# Fitting a nanobody to ribosomal protein bS16

How does a binder grip a surface where greasy side chains lie among lysines and asparagines? It has to cover the hydrophobic patches without stranding their polar neighbours. This is the problem posed by a largely helical site on small ribosomal subunit protein bS16 from Gammaproteobacteria.

Target sequence: MLKIRLSRLGRKKRPFYRVIVTNNLNSRDGKFIEKIGFFDPLKSKKSGIQLNIKRLNHWINFGAKVSKRVSYIIKRNISKDINEK

Starting nanobody: QVQLVESGGGLVQPRGSLRLSCAASGFTESIILESWYRQAPGKEREMVSTIFVDSRSTNYSDSVKGRFTISRDNAKNTVYLHMNSLKPEDTAVYYCNALYENRVPWGQGTQVTVSS

In silico complex, binder last:
Amino acid sequence: MLKIRLSRLGRKKRPFYRVIVTNNLNSRDGKFIEKIGFFDPLKSKKSGIQLNIKRLNHWINFGAKVSKRVSYIIKRNISKDINEK
Amino acid sequence: QVQLVESGGGLVQPRGSLRLSCAASGFTESIILESWYRQAPGKEREMVSTIFVDSRSTNYSDSVKGRFTISRDNAKNTVYLHMNSLKPEDTAVYYCNALYENRVPWGQGTQVTVSS
């Protein structure tokens, strides 16, 4: 089963995440199919998310399950960035 | 429970126009984004356009840029696809979907046929 989820990078006190597509069978810690974005929760100068929308839609079209954390980040960060313009 | 229903498809001449609608019902929380996809006979389904509900930011596939426009009426909870300058290669079943919490509901599709 395909999933779109966060993959933690960075170190203690400086977490940083990739938004990745992974196969549930290769799950835990190793393999992912594609990185489609990243998220910096500490937010240096902006919301800290970048996401390739075309790749997001591609994998959703192929039946990928979007994790709750990814959905939340999309809603919060993209809405905030664009609404401020 | 949650439901997306497409409408507005039909037969149209080349260079004609159509407006597709995708009405959403049964949603108890805000929809995050909605997208149009299409599937021509014998081909894989492909993304057409996406709109983010709160920001109204939009994205289009290269094949429809400049000809199609996605928009949303938040009061009616309905997304539209305005299709102009239609070509025979736009013939397909058009589907909408939504990202809603962590779920991706899909509509059943509406047929668009462009013929000379």

All structures and binding outcomes here are computed, and none has been measured. Numbering runs sequentially along each chain rather than by an antibody scheme. Target residues are labelled as such, and all others belong to the binder. Each mutant is built on the running best and replaces it only when predicted to bind better.

## Mutant 1

Problem: With aspartate in place of Ser30 in CDR1, is predicted binding better, worse or the same?

Solution: The same. Serine only grazes target Lys75, whereas aspartate forms a salt bridge with it. Exposed charge pairs often gain little over contact with water, which may apply here.

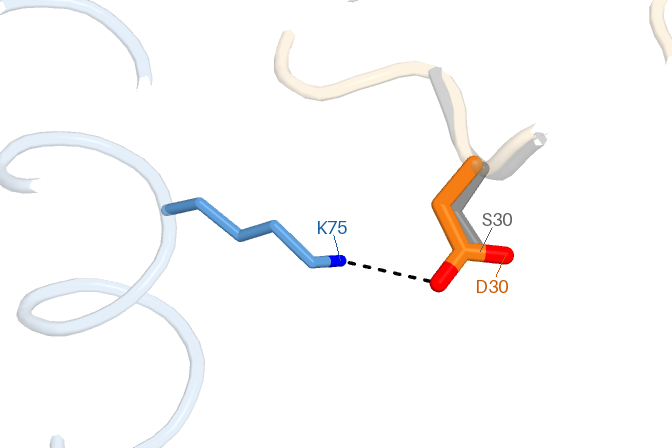
Aspartate in place of Ser30 beside target Lys75, with the old side chain gray, the new one orange and the target blue. Throughout, dashed lines are the polar contacts of just the one model drawn; the discussion ignores those that don't recur across predictions.

## Mutant 2

Problem: Is the binder predicted to bind better with valine in place of Ile32 in CDR1?

Solution: Yes, better, and valine is carried forward. Both residues pack against target Ser71, Ile74 and Lys75. The smaller one may let the loop settle, since target Lys75 gains contacts with Asp54 and the Ile31 backbone.

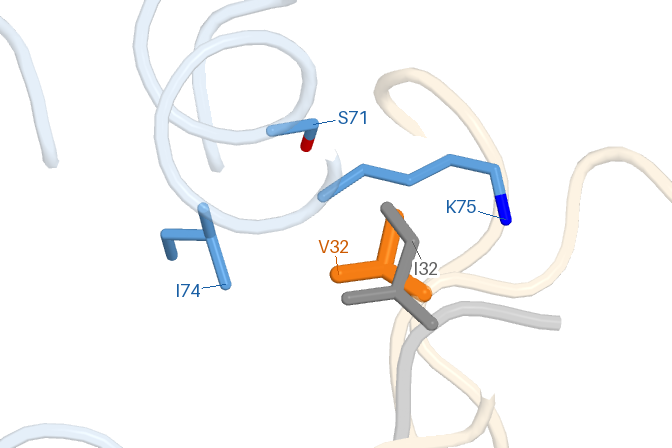
Valine in place of Ile32, with target Ser71, Ile74 and Lys75.

## Mutant 3

Problem: Should arginine in place of Glu29 in CDR1 count as a predicted gain of binding?

Solution: No, it is neutral. The backbones at 29 and 31 both lose hydrogen bonds to target Lys75, so those bonds appear dispensable.

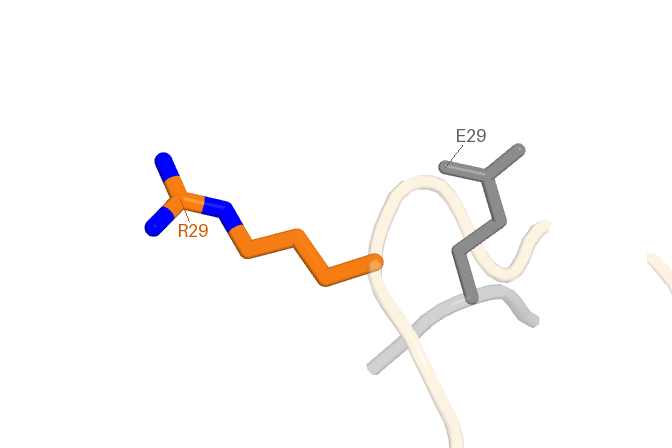
Arginine in place of Glu29, with the old binder laid onto the new pose and no target residue nearby.

## Mutant 4

Problem: With glycine in place of Arg56 in CDR2, is the mutant expected to bind more tightly than the running best?

Solution: No, about as tightly. Neither residue makes lasting contact with the target.

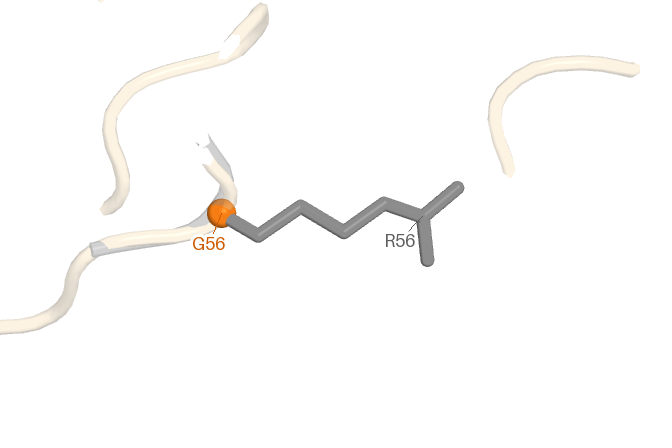
Glycine in place of Arg56, with no target residue close enough to draw.

## Mutant 5

Problem: Do aspartate in place of Ser30, phenylalanine in place of Leu33 and lysine in place of Asp54 improve or spoil predicted binding?

Solution: They improve it, and all three are kept. Leucine only brushes target Leu56, while the larger ring covers target Leu56, Ile60 and Ile74. In CDR2, position 54 gives up a salt bridge to target Lys75, which Asp30 merely grazes. Hydrophobic burial is a plausible cause, but the mutations share the credit.

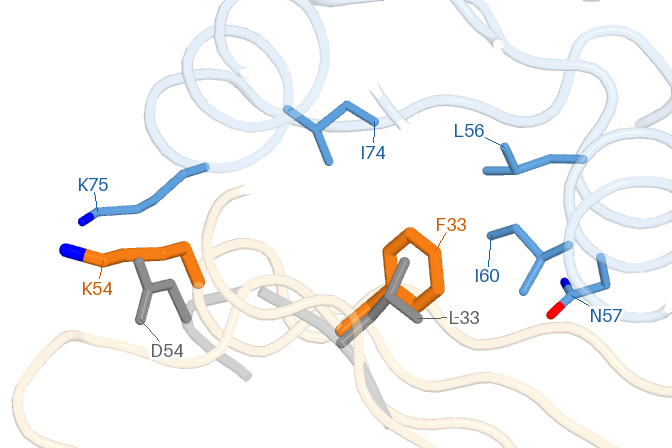
Phenylalanine in place of Leu33 and lysine in place of Asp54, with target Leu56, Ile60, Ile74 and Lys75.

## Mutant 6

Problem: With aspartate in place of Glu29, glycine in place of Ser57 and arginine in place of Asn102, is predicted binding better, worse or the same?

Solution: Worse. Position 29 stays out of contact, and Arg102 in CDR3 adds packing on target Ser67. However, glycine lacks the hydroxyl that bonds to the backbone of target Ser79, and Phe33 leaves target Ile74. Either loss could contribute.

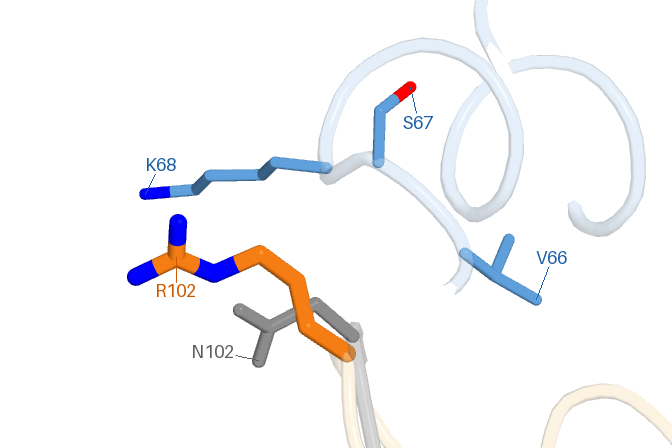
Arginine in place of Asn102, with target Val66, Ser67 and Lys68.

## Mutant 7

Problem: Is the binder predicted to bind better with isoleucine in place of Val32, glycine in place of Phe33 and phenylalanine in place of Ser35?

Solution: No, much worse. Ile32 trades target Lys75 for Ser71, and glycine abandons the ring's hydrophobic patch. Phe35 packs on target Asn57 and Ile60 but cannot replace serine's hydrogen bond to that asparagine. Several CDR3 contacts also vanish, so the damage looks widespread.

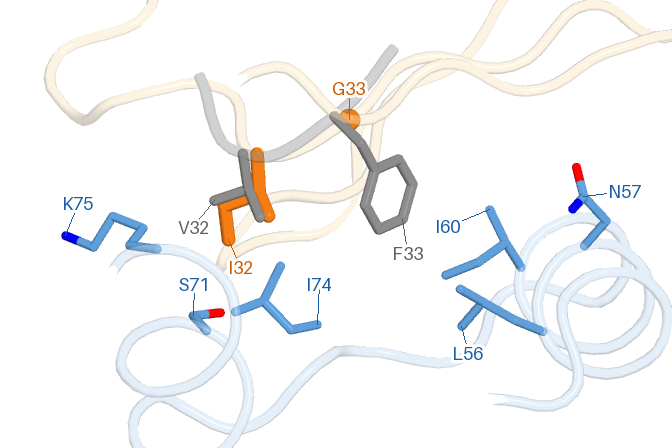
Isoleucine in place of Val32 and glycine in place of Phe33, with target Leu56, Ile60, Ser71 and Ile74.

## Mutant 8

Problem: Should lysine in place of Phe33, threonine in place of Lys54 and aspartate in place of Asn102 count as a predicted gain?

Solution: No, they are neutral. Lys33 loses both target isoleucines but still packs on target Leu56 and hydrogen-bonds to target Asn57. Thr54 bonds to the backbone of target Lys75, and Asp102 stays against target Lys68. The new polar bonds may offset the lost packing.

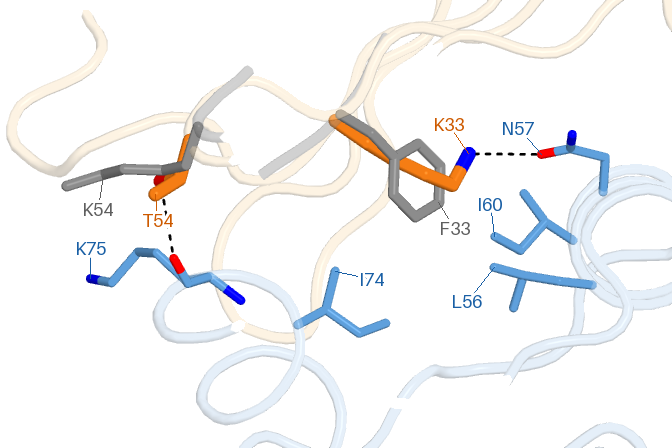
Lysine in place of Phe33 and threonine in place of Lys54, with target Leu56, Asn57 and Lys75.

## Mutant 9

Problem: With glycine in place of Ser55 in CDR2, is binding expected to be tighter?

Solution: Yes, tighter, and glycine is carried forward. Position 55 gives up most of its contact with target Ile78, but neighbouring Lys54 now packs along target Arg76, Asn77 and Ile78. Glycine's backbone freedom probably lets the loop fit better.

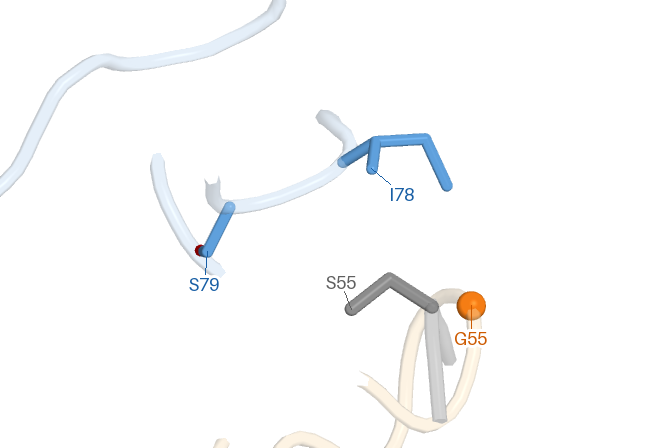
Glycine in place of Ser55, with target Ile78 and Ser79.

## Mutant 10

Problem: Do glutamine in place of Glu29, histidine in place of Val32 and tyrosine in place of Lys54 improve or spoil predicted binding?

Solution: They spoil it badly. Gln29 makes no steady contact, His32 loses target Ile74, and Tyr54 retains only target Ile78. Phe52 also slips from target Leu51, Ile74 and Ser79, suggesting that the new rings disturb the fit.

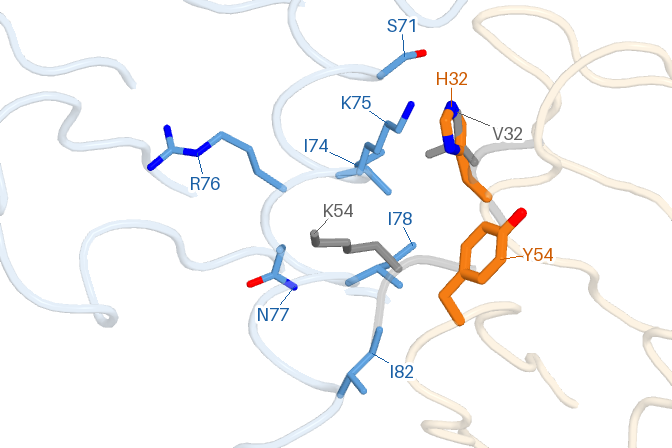
Tyrosine in place of Lys54 and histidine in place of Val32, with target Ile74, Lys75 and Ile78.

## Mutant 11

Problem: With lysine in place of Asn59 in CDR2, is predicted binding better, worse or the same?

Solution: Worse. Both pack on target Ile53, but only asparagine hydrogen-bonds to target Lys54 and Asp81. Its amide can both accept and donate, which seems to suit these oppositely charged partners. Lysine's side chain only donates.

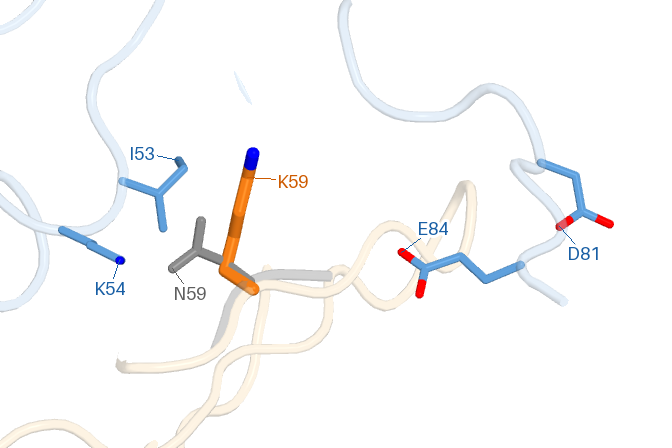
Lysine in place of Asn59, with target Ile53, Lys54 and Asp81.

## Mutant 12

Problem: Is the binder predicted to bind better with alanine in place of Asp30?

Solution: No, about the same. Both merely skim target Lys75, again suggesting that a negative charge here adds little.

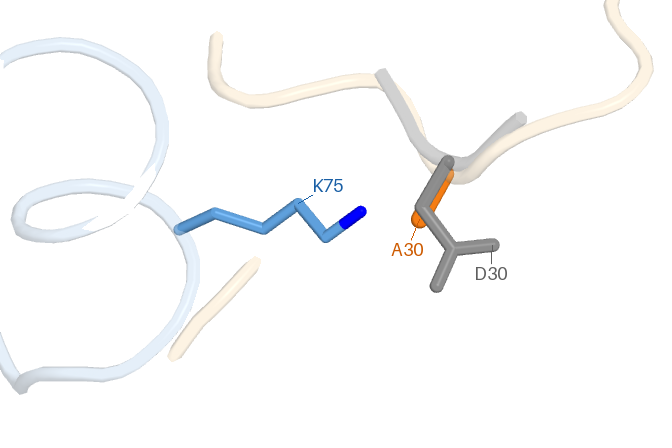
Alanine in place of Asp30, beside target Lys75.

## Mutant 13

Problem: Should isoleucine in place of Leu99 in CDR3 count as a predicted gain?

Solution: No, it is a large loss. Leucine rests on target Val66 and Ser71, whereas isoleucine contacts target Ile60 instead. Phe33 and Phe52 lose contacts too. These isomers are similarly greasy, so branching next to the backbone is the likely trouble.

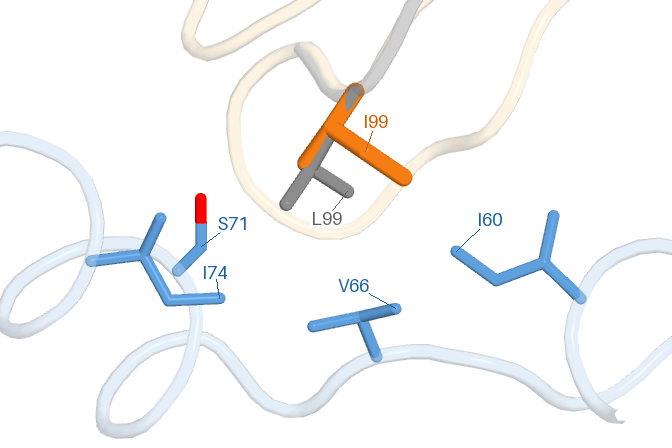
Isoleucine in place of Leu99, with target Ile60, Val66 and Ser71.

## Mutant 14

Problem: With arginine in place of Asp30, histidine in place of Ser35 and phenylalanine in place of Asn97, is binding expected to be tighter?

Solution: No, far weaker. In the running best, Ser35 bonds to target Asn57, while Asp30 and Asn97 lightly touch target Lys75 and Ile60, respectively. Larger residues may crowd the interface, but the mutant has no reliable modelled pose, so contacts cannot settle the cause.

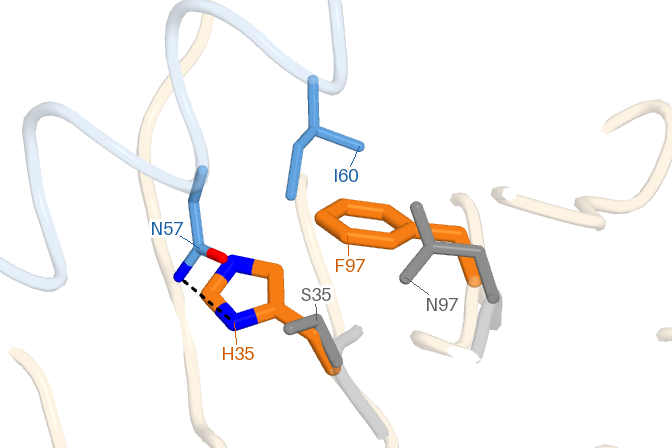
Phenylalanine in place of Asn97 and histidine in place of Ser35, with target Asn57 and Ile60.

## Mutant 15

Problem: Do methionine in place of Phe33, methionine in place of Ser57 and leucine in place of Asn59 improve or spoil predicted binding?

Solution: They spoil it severely. Met33 keeps only target Leu56. Met57 and Leu59 reach target Ile82 and Glu84, respectively, but forfeit their predecessors' hydrogen bonds. Ser35 and Tyr37 also lose bonds to target Asn57. The new packing apparently cannot compensate.

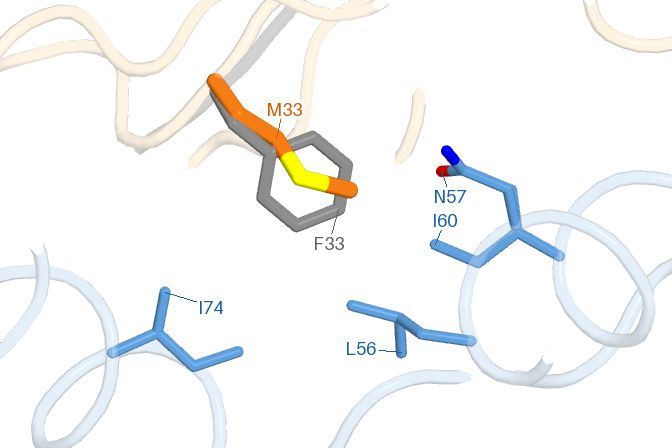
Methionine in place of Phe33, with target Leu56, Asn57, Ile60 and Ile74.

## Mutant 16

Problem: With valine in place of Phe33, leucine in place of Phe52 and glutamate in place of Lys54, is predicted binding better, worse or the same?

Solution: Much worse. Val33 and Glu54 only graze the target, and Leu52 holds target Ile53 and Ile78 but misses Leu51, Ile74 and Ser79. Asp30 and Asp62 gain salt bridges, which seem a poor exchange for the lost packing.

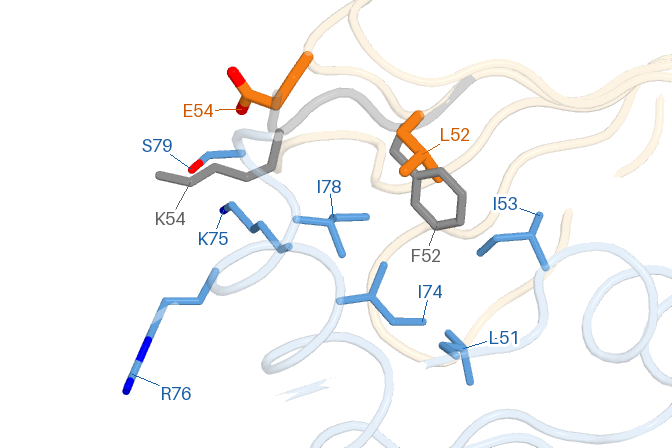
Leucine in place of Phe52 and glutamate in place of Lys54, with target Leu51, Ile53, Ile74 and Ile78.

## Mutant 17

Problem: Is the binder predicted to bind better with asparagine in place of Phe52 in CDR2?

Solution: No, far worse. The ring spans target Leu51, Ile53, Ile74 and Ser79, while asparagine reaches only target Ile78. Lys54 and Ser57 lose contacts as well. A small polar amide seems unable to cover this greasy patch or brace the loop.

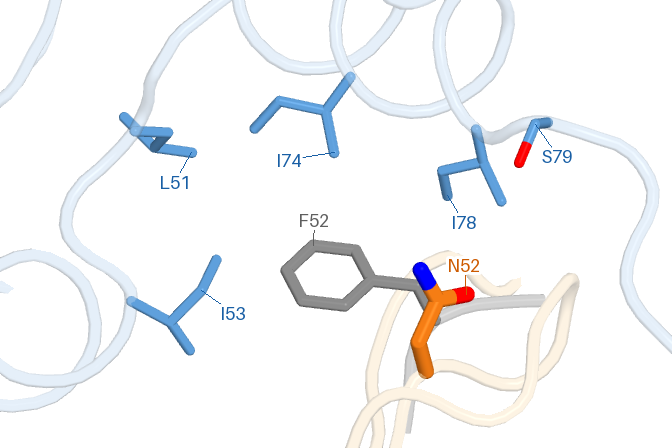
Asparagine in place of Phe52, with target Leu51, Ile53, Ile74, Ile78 and Ser79.

## Mutant 18

Problem: Should arginine in place of Lys54, tyrosine in place of Gly55 and phenylalanine in place of Asn102 count as a predicted gain?

Solution: No, they are a large loss. Tyr55 packs on target Ile78 and Phe102 stays on target Lys68, but Arg54 makes only glancing contact. Ser57 and Asn59 each lose a hydrogen bond, suggesting that added bulk displaces CDR2.

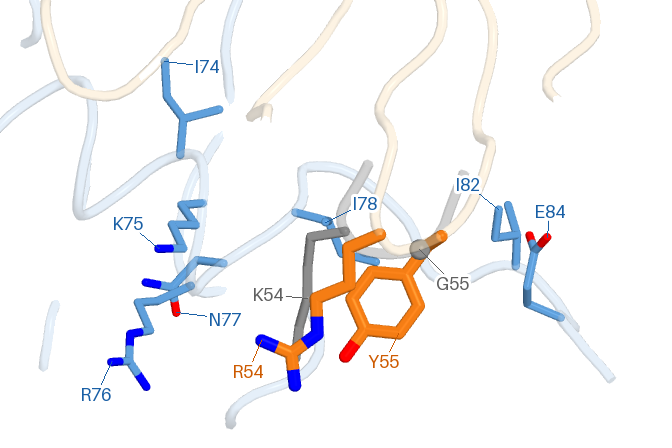
Arginine in place of Lys54 and tyrosine in place of Gly55, with target Lys75, Arg76 and Ile78.

## What the target wants

The overall best is mutant 9, carrying Asp30, Val32, Phe33, Lys54 and Gly55. Its interface is confidently modelled, and it is predicted to bind far better than the starting nanobody.

Final sequence: QVQLVESGGGLVQPRGSLRLSCAASGFTEDIVFESWYRQAPGKEREMVSTIFVKGRSTNYSDSVKGRFTISRDNAKNTVYLHMNSLKPEDTAVYYCNALYENRVPWGQGTQVTVSS

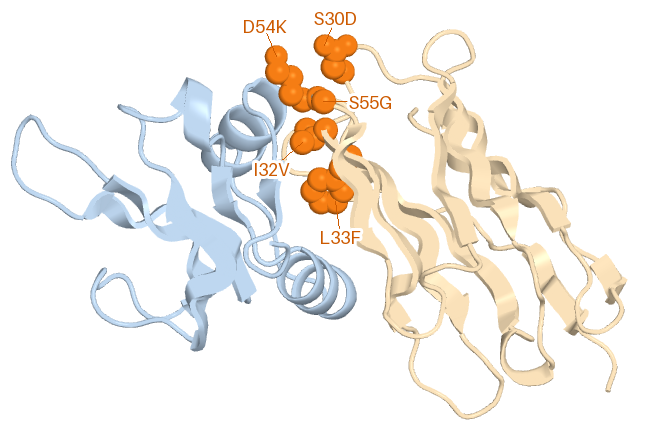
The final complex, with the target pale blue, the binder pale orange and side chains that differ from the start as orange spheres.

The predictions favor well-shaped hydrophobic cover: phenylalanine at 52 over target Leu51, Ile53 and Ile74, compact valine at 32, and leucine at 99 against target Val66. Phe33 suits target Leu56, Ile60 and Ile74, although lysine is tolerated there in one combination. Glycine at 55 appears to help Lys54 lie along the target.

Around this core, they favor small polar residues: Asn59 between target Lys54 and Asp81 and, on evidence from combined mutations only, Ser35 at target Asn57 and Ser57 at target Ser79. Framework Tyr37 and Arg45 bond to target Asn57 and Asn61, respectively, but are untested.

The predictions argue against a small polar residue at 52, isoleucine at 99, lysine at 59 and, less certainly, bulk at 32, 35 or 55. Changing the charge at 29, 30 or 56 alone offers no predicted benefit.